A minibinder for a Chryseobacterium TlpA family protein disulfide reductase

The binder covers a largely hydrophobic patch of this reductase, formed by two strands, a helix end and the loop following it, with the N-terminus and a few charged side chains at the rim. Whatever is said here about structures and binding comes from computational prediction, not measurement.

Target: MGTHFPIENYKNSEGKNFNSNDLKGKISFINFWSTHCEPCLEELPYLNKLKELSGETINFIAITYDSKEKVDQFLTKKPFNFQHITDSGQELKSYFTLLRNPMTFIVDKNGNIQEITGTIEETKFEILQKIVKESF

Starting binder: MSAFELLEEFYNYVKSSIRKAKRLGQDVTEAKRRLKRVKKIMKRIEKEVGKPSVLEKLGDEAANIYKLLNLSEKDESRLLIMLIKLVNKINQ

The two are predicted to dock like this:
């Protein structure tokens, strides 16, 4: 069941909104998180490993309502080498109370949502690892 | 699919989830009452397409029903995708 992921609602690191087509051409993992979210912290090793395995073939984007300053401070202590979008994510949350941290959206090469998953643990990691390897 | 067809698909999914919970022995009295509120909100969306406050109310009532039904994570994700699809269609 595919539907457009609205990346155009978010601003890149230069403060400009993404274009609706910016995700096309690559699979994207879009993770919603916060710095004070225990399950978010527990899944970080798996997220980092998925990115390491993909190289540059997959977009890895992390979205949080936390401020840039809070995220920068967090990153001095914990590796999370995604593209970070801060001060964001409330628009989906304001429509849907079902959206919770952590959630990872898997978006296909056409920019459409293919899967949404909660906290990534070992079983989910093994499944997602196959997706990453098959994208090569 | 039209926005109207997506609204009906969403409603029928929530209704079927309530029936499943009832077959498993859960008390669905409150979930059924909230489903009536969902139907009223759907009628407002037909009149007020594109207003964020009405879409937010639809999501809130669905989430409240969802909490009552103890749906699996896969069921949660499916419902969330349906809501996102609806919002995308309405905002076209």
């Amino acid at each position: 069941m595919g539907t457009h992921f609205p990346i155009e609602n978010y601003k890149n690191s230069e403060g400009k909104n993404f274009n609706s087509n910016d995700l096309k051409g690559k699979i994207s993992f879009i993770n919603f998180w916060s710095t004070h979210c225990e399950p978010c912290l527990e899944e970080l090793p798996y997220l980092n490993k998925l990115k390491e395995l993909s190289g540059e073939t997959i977009n890895f984007i992390a979205i949080t309502y936390d401020s840039k300053e809070k995220v920068d401070q967090f990153l001095t202590k914990k590796p999370f080498n995604f593209q970070h979008i801060t001060d964001s994510g409330q628009e989906l949350k304001s429509y849907f109370t079902l959206l919770r941290n952590p959630m990872t959206f898997i978006v296909d090469k056409n920019g459409n949502i293919q899967e949404i998953t909660g906290t990534i643990e070992e079983t989910k990691f093994e499944i997602l690892q196959k997706i990453v390897k098959e994208s090569f | 699919m039209s926005a109207f067809e997506l609204l009906e698909e969403f409603y029928n999914y929530v209704k079927s989830s309530i029936r499943k919970a009832k077959r498993l022995g859960q008390d669905v009295t409150e979930a059924k009452r909230r489903l009536k509120r969902v139907k009223k909100i759907m009628k407002r969306i037909e009149k007020e397409v594109g207003k964020p406050s009405v879409l937010e109310k639809l999501g809130d009532e669905a989430a409240n029903i969802y909490k009552l039904l103890n749906l699996s994570e896969k069921d949660e994700s499916r419902l969330l995708i349906m809501l996102i699809k609806l919002v995308n269609k309405i905002n076209q």

Below, residues numbered 10 to 91 are the binder's unless marked otherwise, and the rest are the target's. Helix 4 makes most of the initial interface. Leu80 rests on target Leu99, Met103 and Ile116, and Ile84 on Phe105 and Ile113. Around them, Glu73 and Glu76 form salt bridges with target Lys124 and Arg100, and Asn88 hydrogen-bonds near the target's N-terminus. Each mutant is built on, and compared with, the best design so far.

1. For the Glu76→Tyr, Leu79→Tyr, Ile81→Leu, Asn88→Ser mutant, predicted binding deteriorates sharply. The complex cannot be modelled reliably, so the new contacts are unknown. Removing the charge that pairs with target Arg100 and shortening the side chain that reaches Thr3 and His4 may both contribute.

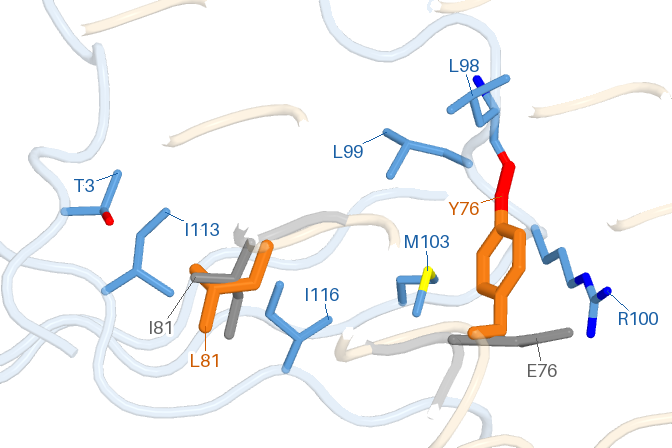
Ile81→Leu and Glu76→Tyr near target Arg100 and Ile116, with old side chains gray, new ones orange and target residues blue. Here and below, any dashes link polar atoms that lie close in one sampled model; the text follows the consensus of the predictions, so the two can differ.

2. The Thr29→Ser, Glu56→Phe, Ile65→Thr, Lys85→Ser mutant shows essentially unchanged predicted binding and is not kept. Positions 29 and 65 make no lasting contact before or after. Phe56 gives up the glutamate's contact with target Ser94, and Ser85 only grazes Thr3. Ile81 picks up Thr3 and Ile113, perhaps offsetting small losses at Leu80 and Asn88.

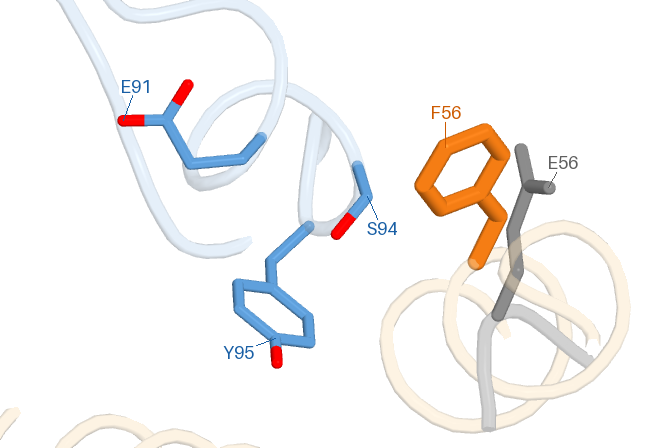
Glu56→Phe with target Glu91, Ser94 and Tyr95.

3. As a result of Glu73→Val, Leu80→Ala, Ile84→Met and Lys85→Leu, much predicted affinity is lost. No dependable docking emerges. Alanine is probably too short to cover target Met103 and Ile116 as leucine does, and valine cannot pair with Lys124, but these effects cannot be separated.

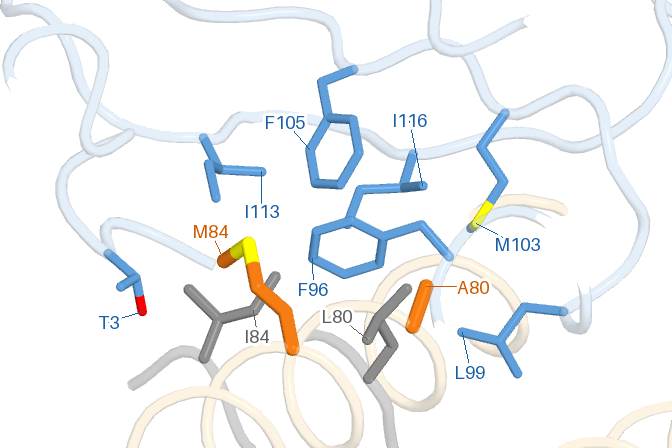
Ile84→Met and Leu80→Ala with target Met103, Phe105, Ile113 and Ile116.

4. Together, Ala63→Ile, Leu79→Trp, Leu83→Met and Val87→Met are predicted to impair binding. Ile63 and Met83 keep their predecessors' partners, and Met87 adds target Ser94. Trp79, however, loses Leu98, and Leu80 slips off Leu99. The added bulk may keep the helices from settling against the target loop.

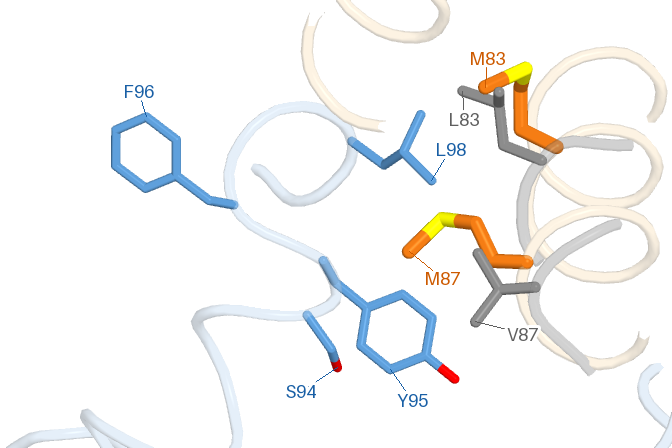
Val87→Met and Leu83→Met with target Ser94, Tyr95 and Leu98.

5. For the Glu73→Ala, Leu83→Val mutant, binding is expected to deteriorate greatly. The binder's placement becomes uncertain. Alanine cannot form the salt bridge to target Lys124, and valine has less reach than the leucine that meets Leu98; either could matter.

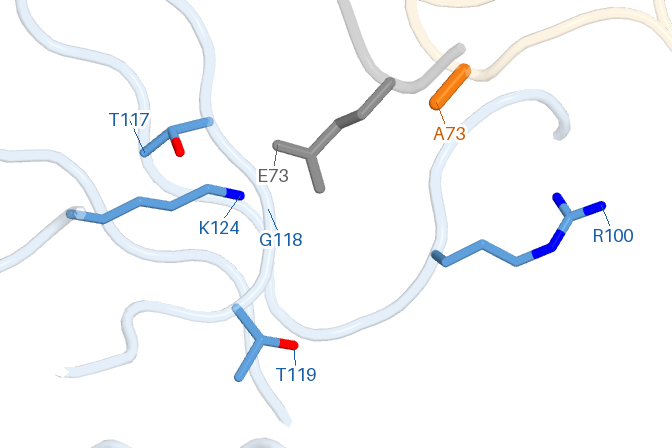
Glu73→Ala with target Arg100, Thr117 and Lys124.

6. The Leu80→Phe, Asn88→Gln mutant shows poorer predicted binding. Phe80 keeps target Leu99 and Met103 but loses Ile116, suggesting that a flat ring fits here less well than leucine. The longer Gln88 holds the His4 backbone but misses Thr3, and Ala63 leaves Thr97.

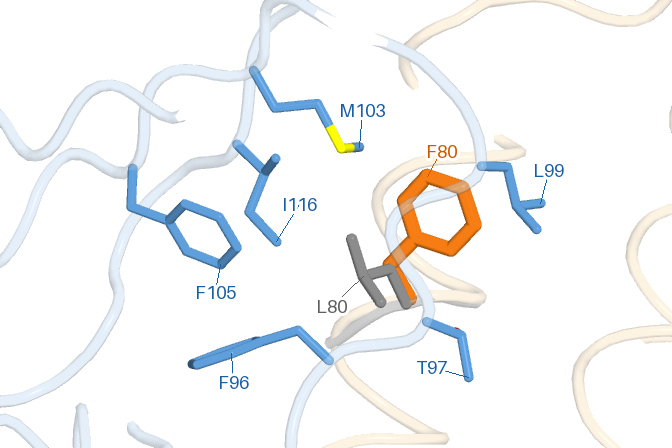
Leu80→Phe with target Leu99, Met103 and Ile116.

7. As a result of Leu79→Ala and Val87→Lys, considerable predicted affinity is gained, and both are carried forward. Lysine's aliphatic stem preserves the valine's contact with target Tyr95, while its tip can reach the Ser94 backbone and adds a hydrogen bond. Exposed carbonyls at a helix end suit such a donor. Ala79 all but releases Leu98, possibly giving the loop room.

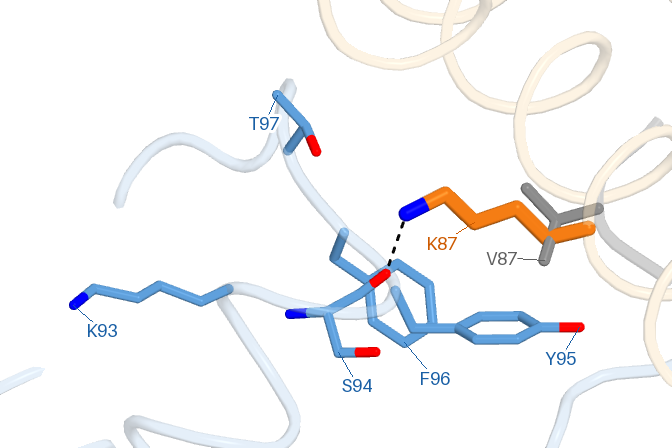
Val87→Lys with target Ser94, Tyr95 and Thr97.

8. Ile84→Tyr with Lys87→Val is predicted to impair binding severely. No trustworthy complex is obtained. The reversion removes the donor to target Ser94, but the starting design docks with Val87, so suspicion also falls on fitting a large, polar-tipped ring where isoleucine nestles among Phe96, Phe105 and Ile113.

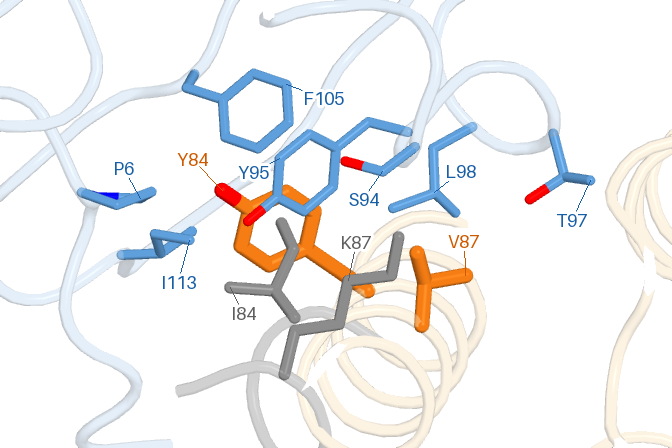
Ile84→Tyr and Lys87→Val with target Ser94, Tyr95, Phe105 and Ile113.

9. For the Glu56→Trp, Asp60→Asn mutant, predicted binding improves, making it the best design so far. Where the glutamate only brushes target Ser94, the broad indole lies against Ser94 and Tyr95. Asn60 drops the aspartate's hydrogen bond to Thr97, but Asn64 supplies one and Lys67 moves in. Helix 3 appears to reseat, so the gain may be shared.

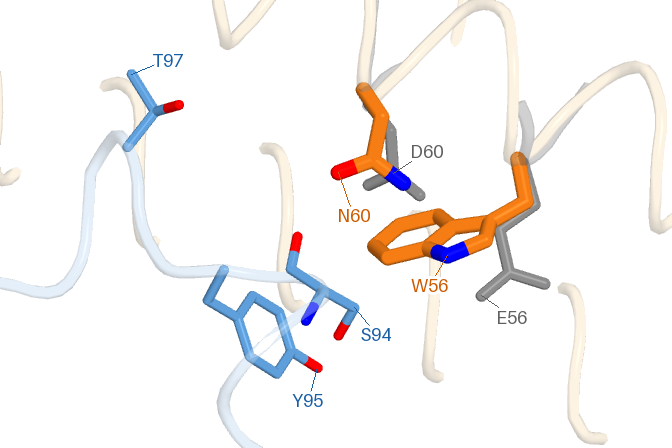
Glu56→Trp and Asp60→Asn with target Ser94, Tyr95 and Thr97.

10. The Ser77→Ala, Ile81→Ala mutant shows about the same computed binding and is set aside. Ala77 still touches target Ile116. Ala81 sheds Ile113 and Ile116 but keeps Met1, and its backbone hydrogen-bonds to Thr3. Neither original side chain seems essential.

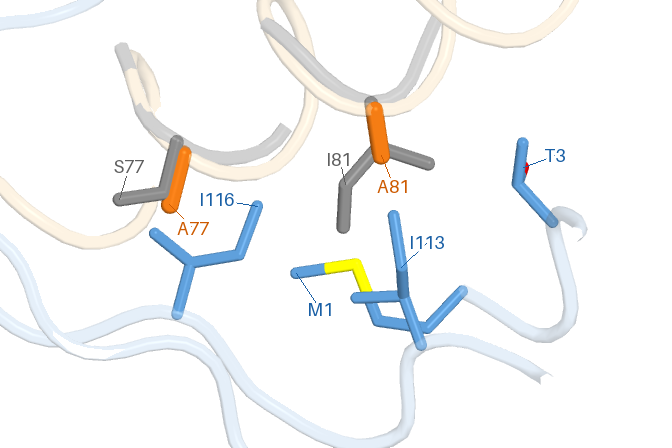
Ile81→Ala and Ser77→Ala with target Met1, Thr3, Ile113 and Ile116.

11. As a result of Ser77→Pro and Leu83→Val, predicted affinity falls steeply. Pro77 stays against target Ile116, but the shorter Val83 scarcely reaches Tyr95. Glu73 loses both Lys124 and the Gly118 backbone, and Asn64 loses Thr97. Proline may distort the helix a turn away from Glu73, outweighing new contacts at Lys67 and Ile84.

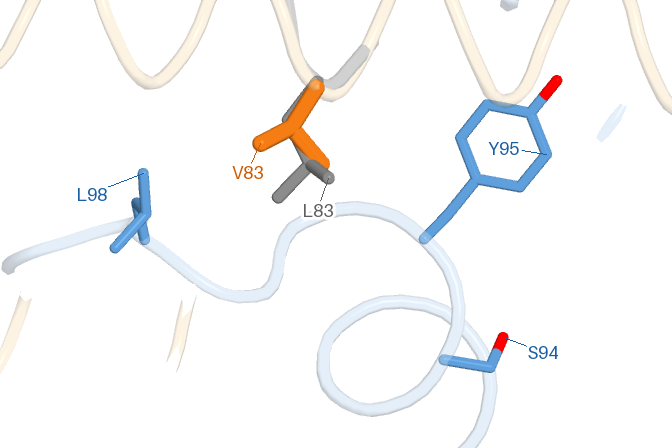
Leu83→Val with target Ser94, Tyr95 and Leu98.

12. Asn64→Leu with Leu80→Thr is expected to weaken binding greatly. Leu80 spans the patch from target Tyr95 and Leu98 to Met103, Phe105 and Ile116; the small, polar threonine keeps only Ile116. Leu64 cannot hydrogen-bond to Thr97, and Trp56 shifts from Ser94 and Tyr95 to Lys93. An underfilled core is a likely contributor.

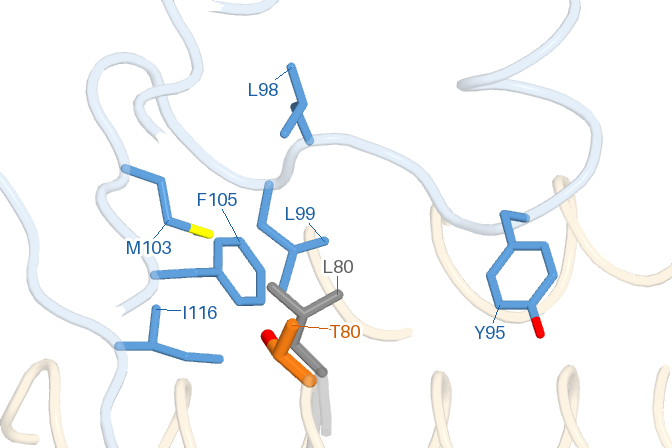
Leu80→Thr with target Leu98, Met103, Phe105 and Ile116.

13. For the Asn64→Asp, Glu76→Trp, Leu83→Glu, Asn91→Asp mutant, modelled binding improves, and all four mutations are kept. Trp76 trades the salt bridge to target Arg100 for packing against Leu98, Arg100 and Met103, plus a hydrogen bond to the Leu98 backbone. Glu83 leaves Tyr95 and hydrogen-bonds to the Thr97 side chain and the backbone of Thr97 and Leu98, whose amides presumably cradle the carboxylate. Asp64 and Asp91 make only glancing contact, while Asn60 and Lys67 now bond to Thr97. A better grip on this loop plausibly explains the gain.

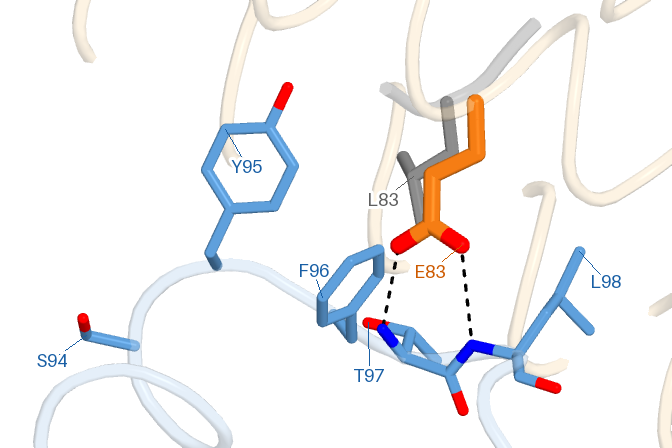
Leu83→Glu with target Phe96, Thr97 and Leu98.

14. The Asn60→Trp, Glu73→Asn mutant shows weaker predicted binding. Trp60 touches target Thr97 without the asparagine's hydrogen bond. Asn73, shorter and neutral, abandons Thr117, Gly118 and Lys124 for Arg100. New hydrogen bonds from Lys87 apparently do not compensate.

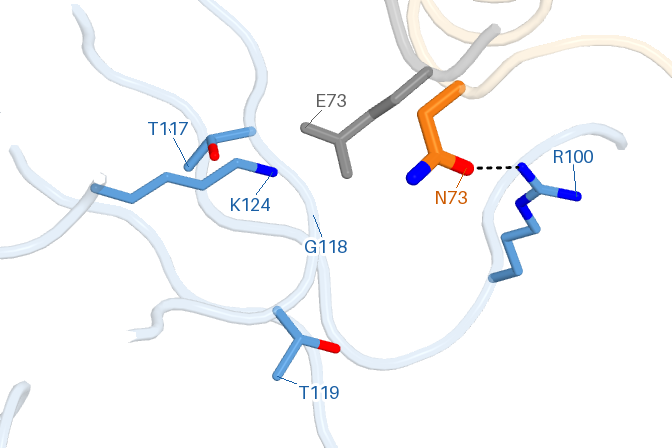
Glu73→Asn with target Arg100, Thr117, Gly118 and Lys124.

15. As a result of Asp64→Ser, Lys67→Gln, Glu73→Leu and Ile81→Val, a great deal of computed affinity is lost. Leu73 rests against target Thr117 but cannot make the glutamate's polar bonds, and Val81 only skims Ile116. Positions 60, 63, 64 and 67 all let go of Thr97, so the interface seems to loosen in two places.

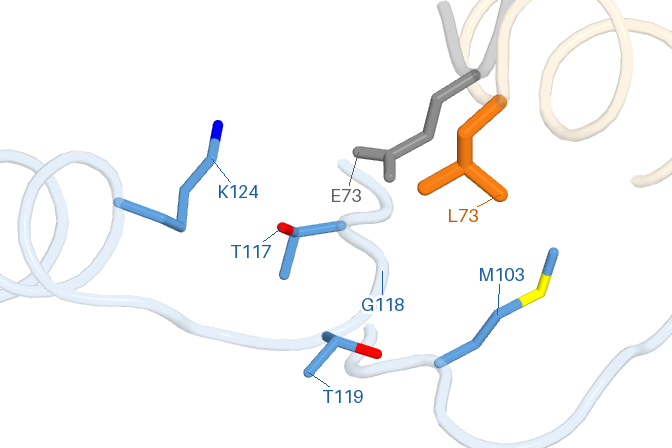
Glu73→Leu with target Thr117, Gly118 and Lys124.

16. Lys67→Asn with Asp91→Thr is predicted to impair binding heavily. Asn67 bonds to target Arg100 instead of the Thr97 backbone, and Thr91 gains a hydrogen bond to Tyr95. Despite this and other new contacts, Asn60 and Ala63 lose Thr97 and Trp56 loses Tyr95. As in the previous mutant, lysine's reach may be needed to hold helix 3 in register.

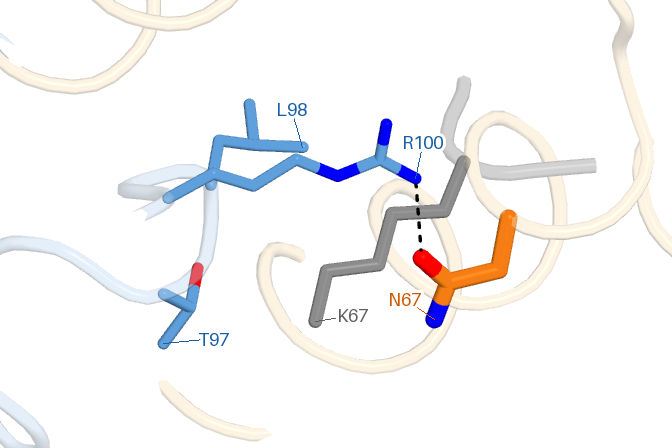
Lys67→Asn with target Thr97, Leu98 and Arg100.

17. For the Asp64→Pro, Leu80→Ile mutant, predicted binding deteriorates markedly. Ile80 keeps the leucine's partners except target Phe96, which seems too little to explain the drop. Pro64 makes no lasting contact and may kink helix 3, since Asn60 and Lys67 both lose Thr97.

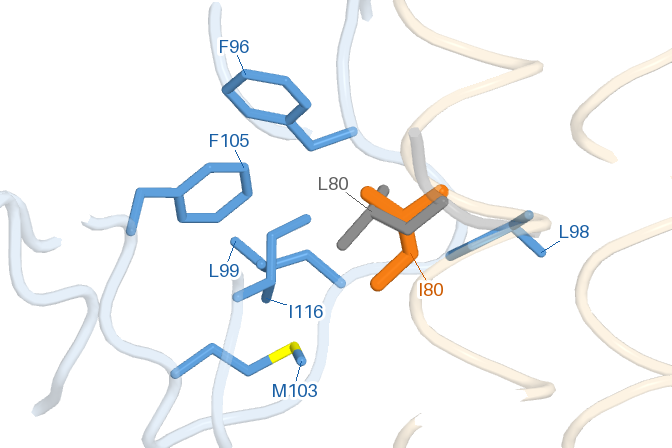
Leu80→Ile with target Phe96, Leu98, Met103, Phe105 and Ile116.

The best design overall is mutant 13, which carries Glu56→Trp, Asp60→Asn, Asn64→Asp, Glu76→Trp, Leu79→Ala, Leu83→Glu, Val87→Lys and Asn91→Asp. Its interface is modelled confidently, and its predicted binding is far better than the starting design's.

Final binder: MSAFELLEEFYNYVKSSIRKAKRLGQDVTEAKRRLKRVKKIMKRIEKEVGKPSVLWKLGNEAADIYKLLNLSEKDWSRALIMEIKLKNKIDQ

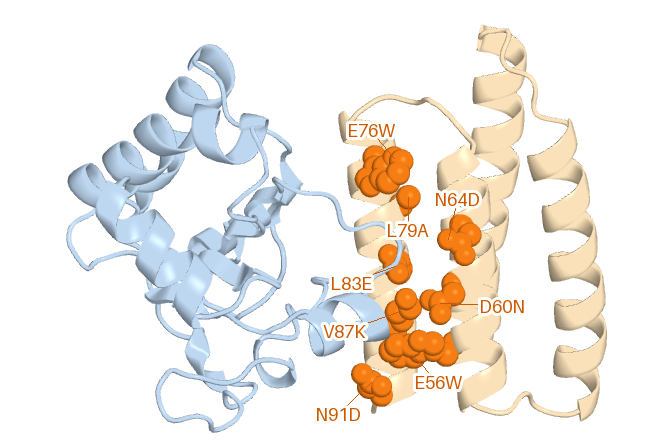
The final complex, with the target pale blue, the binder pale orange and side chains that differ from the start as orange spheres.

Because the mutations come in groups, the preferences at single positions are inferences. The predictions favor an aliphatic core, Leu80 and Ile84, over target Phe96, Met103, Phe105, Ile113 and Ile116. Around it they favor side chains that bond to the target's backbone: Glu83, Trp76 and Lys67 at Thr97 and Leu98, and Lys87 at Ser94 or Tyr95. Asn60 adds a hydrogen bond to Thr97, and Trp56 covers Tyr95. At the edges they favor the acidic Glu73 against target Thr117, Gly118 and Lys124, and Asn88 against His4. Position 79 does well small, while 77 and 81 tolerate alanine.

The changes to avoid are those found only in mutants with poorer predicted binding: replacing Leu80 or Ile84, neutralizing Glu73, shortening Lys67, placing valine at 83 or a large ring at 79, and putting proline into either contact helix.